Interviewer: What is the target?

Designer: It is a DUF6894 family protein from Mesorhizobium, possibly a single domain of it. The binder is a nanobody, and its site is mostly on the target's strands and nearby loops.

Interviewer: The target sequence is: MTGTQRHRKAFWSSSKPKGHSMSRYYFDTHDGVEPFRDDVGLDIETLEHVRRAAIEALPDMAREDLPDGEERTFRVSVRDEQGGVIFVAELAFRSGWLSGKTG

The starting nanobody is: QVQLQESGGGLVQAGGSLRLSCAASGTIFGNNLNGWYRQAPGKERELVASINSNGNTAYADSVKGRFTISRDNAKNTVYLQMNSLKPEDTAVYYCAVLIILDEETLAPKIYWGQGTQVTVSS

Structure prediction before any mutation:
């Protein structure tokens, strides 16, 4: 059955929102060992895209250097052009053996 | 240690206005972000508006032009002026403040208020 999807919405589609203006955001990170301060930044139009860009940095850091048998926290903090924080995210890794007697 | 107390919620007719207040006890220093969040039954908590330590504001698309966030540093209080209220604005509204404790590790600390109910009747 080829039922086409039913869109109920247009909810976010107020096209031309205004906000079609770009702002620059800086994505500082910490991979659990070393900090990185972003002095370059990215021009981004919406807060949802800012959130997505920040969150995507977390798995990239974890994939690059997976912790082995420890706790490790990956963090990203987004600053506006005046240096004020506007968004943060963490990815926490924990691992450990369950206690118990085994043969 | 920061404690947040919201006030100003209640029942209002569609088209009406309310002003929420969030008074903080304790000192908020450094790079910080105050925000108003809301959660309707069965939905995820969502950001409504934020204001950072530099005074820059951001708003959810659904409230732009109707809501205004502001801060009175002398009173350690953040406000949300809510105009042209719609039934879809009905939710529990939470105040929160995020503080970056350490610029090197980026460790955040987040404090939440207990929430205040806003109900908009048609």
């Amino acid at each position: 059955m080829t039922g086409t999807q039913r869109h109920r919405k247009a909810f976010w589609s107020s096209s031309k929102p205004k906000g079609h203006s770009m702002s620059r955001y800086y994505f500082d990170t910490h991979d659990g060992v070393e900090p990185f301060r972003d002095d370059v930044g990215l021009d981004i139009e919406t807060l949802e895209h800012v959130r997505r860009a920040a969150i995507e940095a977390l798995p990239d850091m974890a994939r690059e250097d997976l912790p082995d048998g420890e706790e490790r926290t990956f963090r990203v903090s987004v600053r506006d052009e005046q240096g004020g924080v506007i968004f943060v995210a963490e990815l926490a890794f924990r691992s450990g053996w369950l206690s118990g007697k085994t043969g | 240690q920061v404690q947040l107390q919201e006030s100003g919620g209640g029942l209002v007719q569609a088209g009406g206005s309310l002003r929420l207040s969030c008074a903080a006890s304790g000192t908020i220093f450094g790079n910080n972000l105050n925000g108003w969040y809301r959660q309707a039954p069965g939905k995820e908590r969502e950001l409504v508006a934020s204001i950072n330590s530099n005074g820059n504001t951001a708003y959810a698309d659904s409230v732009k032009g109707r809501f205004t966030i502001s801060r009175d540093n002398a009173k350690n209080t953040v406000y949300l002026q809510m105009n042209s209220l719609k039934p879809e604005d009905t939710a529990v509204y939470y105040c929160a403040v995020l503080i970056i404790l350490d610029e090197e590790t980026l460790a955040p600390k987040i404090y939440w208020g207990q929430g205040t109910q806003v109900t908009v009747s048609s």

How do they meet?

Designer: The binder's CDR1 and CDR2 gather around the target loop from Asp80 to Val85, and its CDR3 lies across the strands bearing Asp28, Arg75 and Val88. Numbering is sequential along each chain, with no antibody scheme. Every structure and outcome discussed here is computed rather than measured.

Interviewer: What happens with Asn31Ile+Asn52Tyr in the binder?

Designer: Predicted affinity is far lower. Asn31 in CDR1 normally hydrogen-bonds to the backbone of target Gly83 and Val85, and Asn52 in CDR2 to target Asp80. Isoleucine has no side-chain hydrogen bonds to offer, and tyrosine is much bulkier. The candidate has no reliable pose, and either substitution could be responsible.

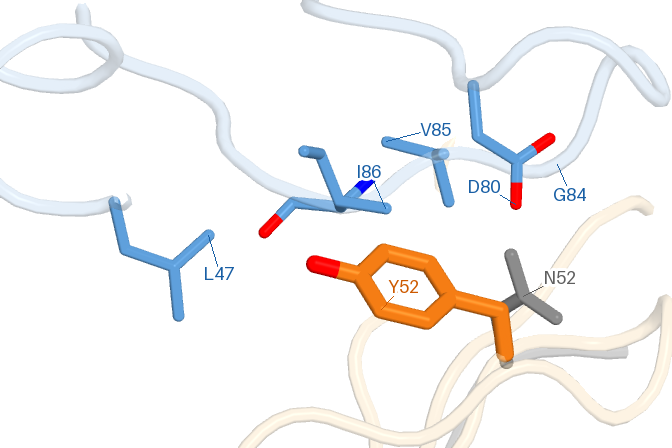
Asn52Tyr is overlaid on the earlier pose near target Asp80 and Gly84, with the old side chain gray, the new one orange and target residues blue. These views use one predicted model apiece and draw its polar contacts as dashes; the discussion ignores those that don't recur across predictions.

Interviewer: And Thr105Asn+Ala107Tyr, in CDR3?

Designer: That pair is computed to be strongly unfavorable. Binder Thr105 bonds through its backbone to target Arg75, which Ala107 only grazes. Asparagine keeps the same backbone atoms, so the old contacts don't readily explain why no clear binding mode emerges. An altered loop shape or crowding by tyrosine might.

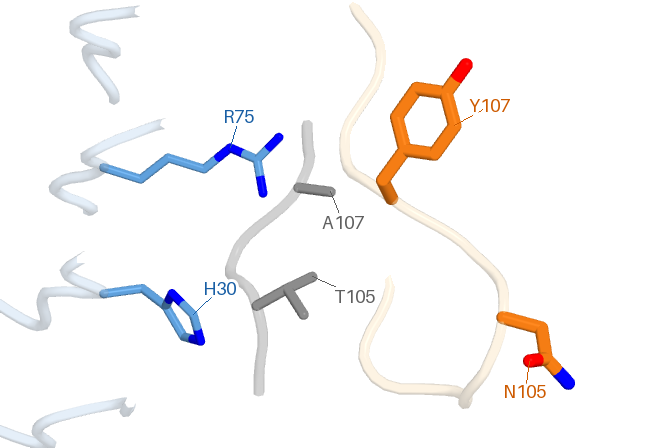
Thr105Asn+Ala107Tyr is overlaid on the earlier pose beside target His30 and Arg75.

Interviewer: What about Asn52Thr alone?

Designer: Predicted affinity is much lower, with no trustworthy placement of the binder. Asn52 rests against target Gly84 while bonding to Asp80. Threonine is also polar, but shorter and branched near the backbone, so I infer that reach and geometry matter here as well as polarity.

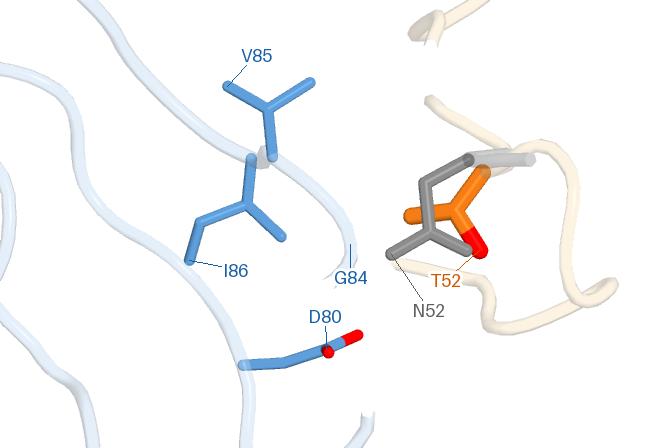
Asn52Thr is overlaid on the earlier pose by target Asp80, Gly84 and Val85.

Interviewer: How does Asn52Trp+Leu98Gly fare?

Designer: It is computed to be highly unfavorable, and its pose is uncertain. Tryptophan puts a large ring system where a small amide meets target Asp80. Glycine removes the CDR3 side chain that lies against target Val88. Both could hurt, and their effects can't be separated.

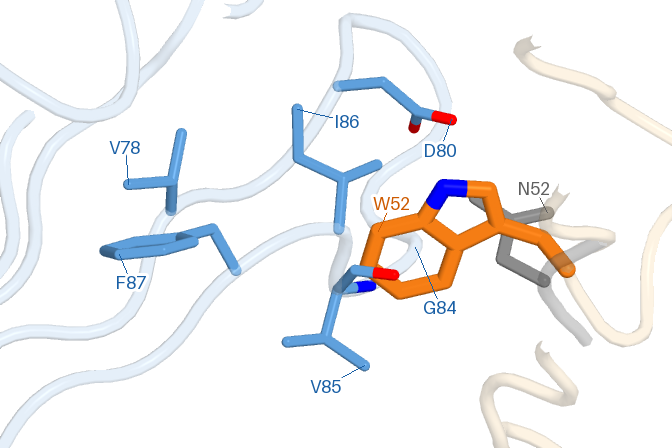
Asn52Trp is overlaid on the earlier pose among target Val78, Asp80, Gly84 and Phe87.

Interviewer: What does Asn54Gln do?

Designer: In this candidate, predicted affinity is far lower. Asn54 in CDR2 sits against target Gln82 and hydrogen-bonds to its backbone. Glutamine carries the same amide one carbon farther out, which could disturb that bond, but without a dependable pose the cause remains open.

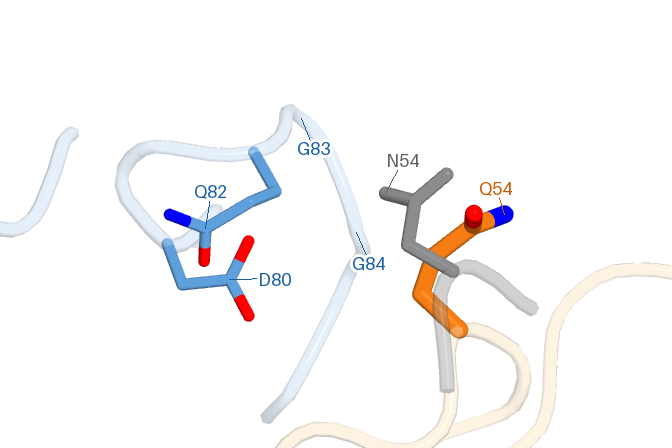
Asn54Gln is shown with target Asp80, Gln82, Gly83 and Gly84.

Interviewer: And Ile100Ala+Ala107Gly?

Designer: The combination is computed to be very unfavorable, leaving the binder's placement unresolved. Ile100 in CDR3 covers target Val85, a nonpolar contact that alanine may be too short to keep. Ala107 contributes little contact, though glycine there could loosen the loop. The starting design remains the parent sequence.

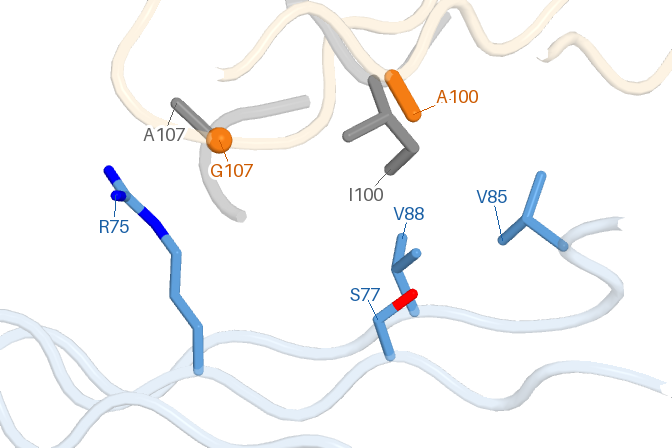
Ile100Ala+Ala107Gly is overlaid on the earlier pose near target Arg75, Ser77, Val85 and Val88.

Interviewer: What comes of Ala58Met+Pro108Ile?

Designer: Predicted affinity is higher, and this candidate becomes the parent sequence. Ala58 in CDR2 touches Leu47 on a target helix, whereas methionine reaches both Leu47 and Ile86. In CDR3, Pro108 lies against target Arg75 and Glu90, while isoleucine only brushes Val88 and Glu90. Binder Leu106 also gains contact with target Val76. Methionine's wider nonpolar coverage is a plausible reason, but replacing the rigid proline may matter too.

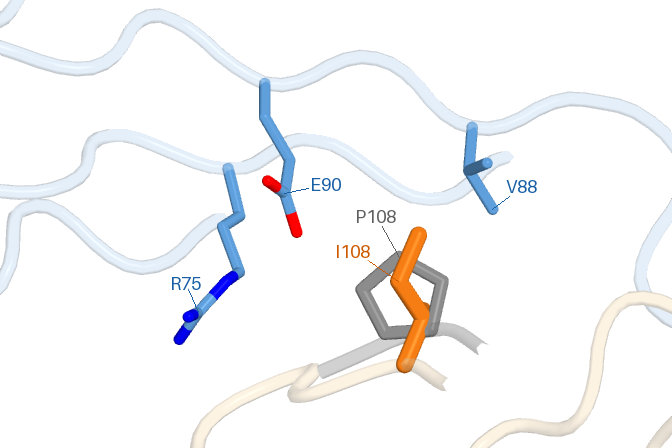
Pro108Ile is shown beside target Arg75, Val88 and Glu90.

Interviewer: On that parent sequence, what about Leu106Lys?

Designer: It is computed to be severely unfavorable. Binder Leu106 nestles between two target stretches, Asp28 to His30 and Arg75 to Ser77. Lysine yields no credible pose. Leucine's compact, branched shape probably fits this spot better than a long flexible chain, and a positive charge near Arg75 could add a penalty.

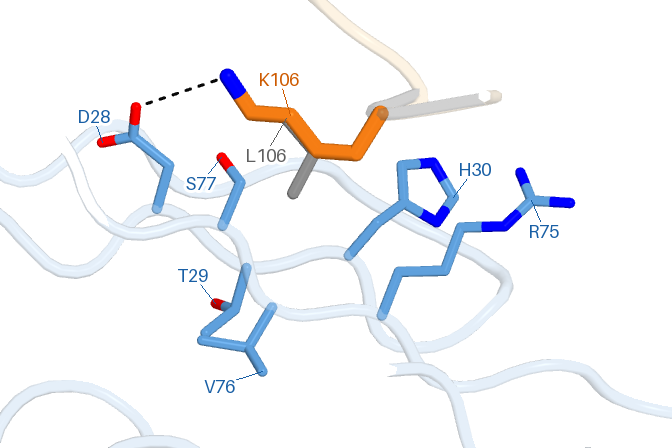
Leu106Lys is shown among target Asp28, Thr29, His30, Arg75, Val76 and Ser77.

Interviewer: How about Asn52Met+Ala107Tyr?

Designer: Predicted affinity is again much lower, with no settled pose. In this parent sequence, binder Asn52 bonds to target Asp80 and to the backbone of Val85, and methionine can't replace those polar links. That fits the other results at position 52, although the tyrosine near target Arg75 may share the responsibility.

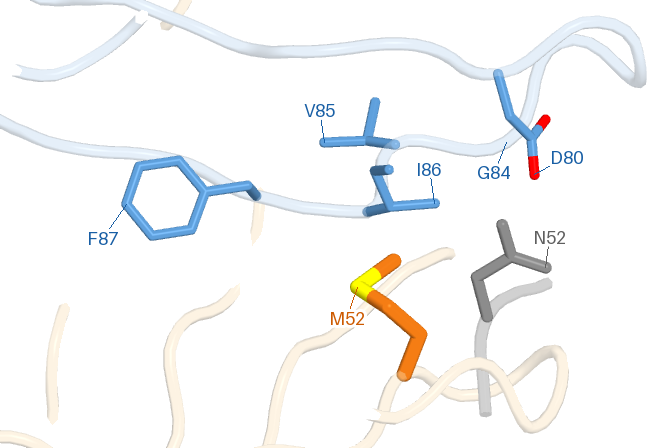
Asn52Met is shown with target Asp80, Gly84, Val85 and Ile86.

Interviewer: And Asn56Gln+Leu106Met?

Designer: Though chemically mild, the pair is computed to be strongly unfavorable, and the binder can't be placed reliably. Asn56 in CDR2 also bonds to target Asp80, and a longer amide might overshoot it. Methionine keeps position 106 nonpolar but lacks leucine's branching. Precise fit may matter at either position or both.

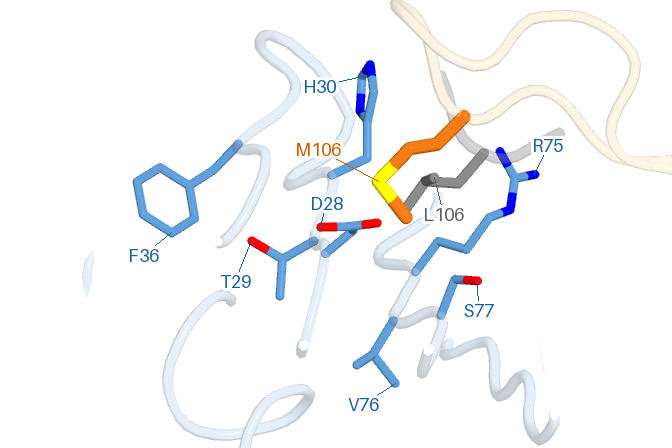
Leu106Met is shown near target Asp28, His30, Phe36, Arg75 and Ser77.

Interviewer: What is the effect of Glu104Leu?

Designer: Predicted affinity is essentially unchanged. Glu104 in CDR3 leans on target Pro35, while leucine makes only glancing contact with Pro35 and His30. Since the charge can go with little effect, this position seems peripheral. The parent sequence keeps its glutamate.

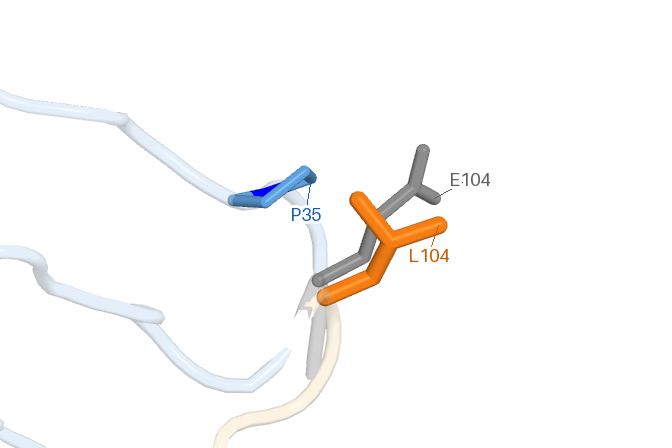
Glu104Leu is shown next to target Pro35.

Interviewer: What about Asn54Gln+Ala107Glu?

Designer: This pair is computed to be favorable, and both substitutions are carried forward. Binder Gln54 gives up the bond to the backbone of target Gln82, but lies against Gln82 and Gly84. Glu107, like alanine, only skims target Arg75, though their opposite charges may attract.

Interviewer: How does that square with Asn54Gln alone?

Designer: The bond from position 54 is apparently dispensable in this setting. Glu107 may compensate, but this candidate also carries Met58 and Ile108, which the earlier one lacks, so no single substitution can take the credit.

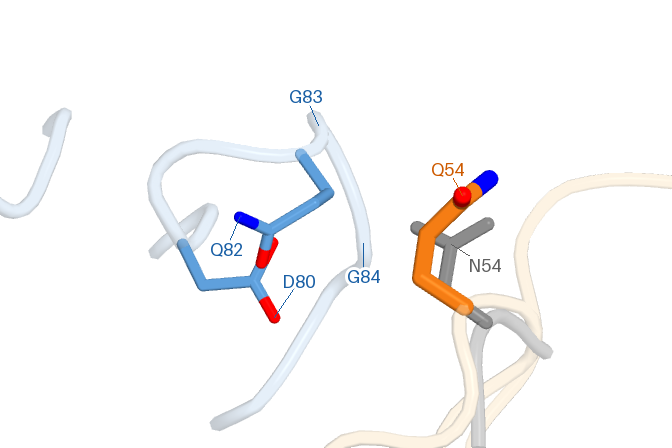
Asn54Gln is shown beside target Asp80, Gln82, Gly83 and Gly84.

Interviewer: How does Ile108Phe compare with that parent sequence?

Designer: Its predicted affinity is higher, so it becomes the new parent sequence. Binder Ile108 here rests on target Val88, whereas phenylalanine spreads across Val88, Ala89 and Glu90. Binder Glu107 also settles against target Arg75. This substitution comes alone, so the gain belongs to it, probably because a broad ring covers more of the strand.

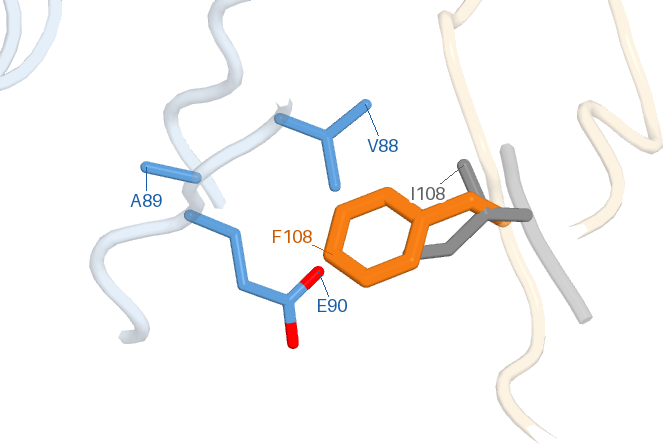
Ile108Phe is shown against target Val88, Ala89 and Glu90.

Interviewer: What happens with Asn31Trp+Met58Gly?

Designer: Predicted affinity is lower. Neither new residue keeps a stable contact, so Asn31's bonds to the target backbone and Met58's coverage of target Leu47 and Ile86 both vanish. Binder Asn32 picks up target Val85, but Asn52 loses a bond to the Gly84 backbone and Leu106 loses touch with His30. The disturbance extends beyond the substituted positions.

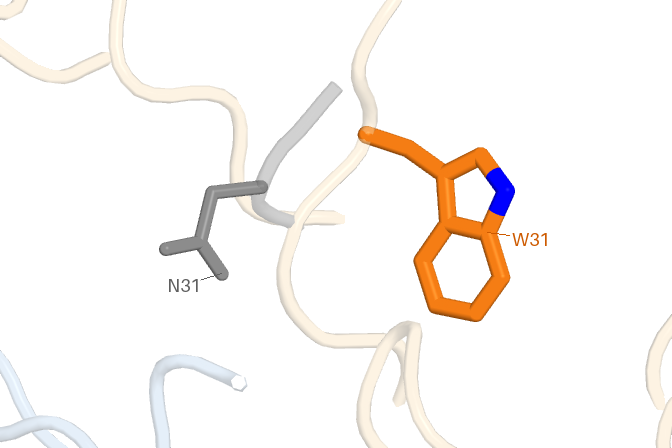
Asn31Trp is shown with the old binder overlaid on the new pose and no target residue near enough to draw.

Interviewer: And Asn31Val+Glu107Trp?

Designer: That is computed to be unfavorable. Binder Val31 makes no lasting contact, and Asn52 again loses its bond to the backbone of target Gly84. Trp107 still lies against target Arg75. The contacts point toward the loss of Asn31's amide, but removing the charge at 107 could also contribute.

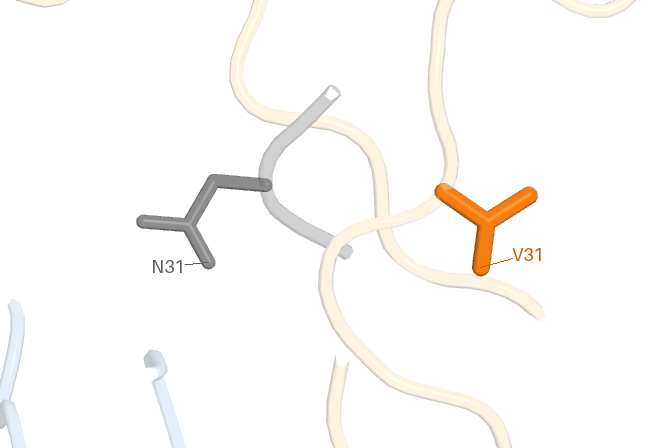
Asn31Val is shown with the old binder overlaid on the new pose and no target residue within drawing range.

Interviewer: What about Leu33Ile+Ile100Glu?

Designer: Predicted affinity is lower than the parent sequence's. In CDR1, Ile33 keeps leucine's contact with target Ile86 and adds Val85. Glu100, however, only grazes target Ser77 and Val85, and a carboxylate is a poor partner for valine. Binder Asn31 loses its hold on Gly83 and Gly84, and Asn52 its bond to Gly84. Either substitution might be shifting the binder against this target loop.

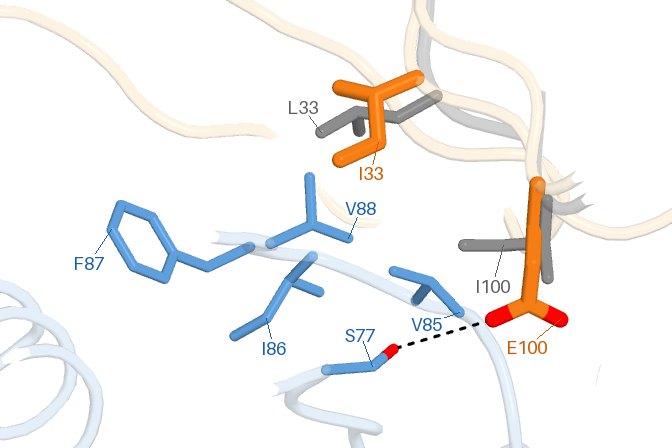
Leu33Ile+Ile100Glu is shown with target Ser77, Val85, Ile86 and Val88.

Interviewer: Which design comes out best overall?

Designer: The one carrying Asn54Gln+Ala58Met+Ala107Glu+Pro108Phe. Its predicted affinity is far higher than the starting design's, and its interface is modelled with confidence. Its sequence is: QVQLQESGGGLVQAGGSLRLSCAASGTIFGNNLNGWYRQAPGKERELVASINSQGNTMYADSVKGRFTISRDNAKNTVYLQMNSLKPEDTAVYYCAVLIILDEETLEFKIYWGQGTQVTVSS

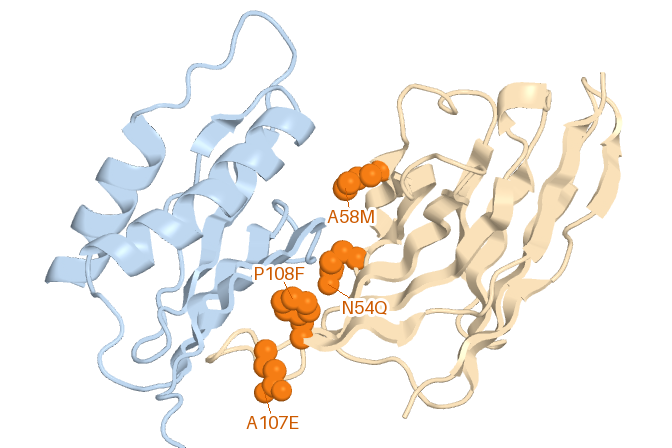
The whole final complex is shown with the target pale blue, the binder pale orange and side chains that differ from the start as orange spheres.

Interviewer: So what does this target want from a binder?

Designer: At its Asp80 to Val85 loop, the predictions favor small amides: binder Asn31 for the exposed backbone, Asn52 for both backbone and Asp80, and Asn56 for Asp80. Position 54 can take glutamine, depending on the surrounding sequence.

Beside that polar cluster, they favor nonpolar coverage, with binder Leu33 and Met58 on target Ile86, Met58 also on Leu47, Ile100 on Val85, and Leu98 on Val88. CDR3 does best with branched Leu106 between the target's strands and aromatic Phe108 along Val88 to Glu90. The backbone of binder Thr105 and the side chain of Glu107 meet target Arg75, while position 104 tolerates leucine.

The predictions argue against replacing Asn52, even with threonine, and against lysine at 106. With less certainty, because those substitutions come in pairs, they also discourage nonpolar residues at 31, shrinking the side chains at 58, 98 or 100, and placing a charge against target Val85.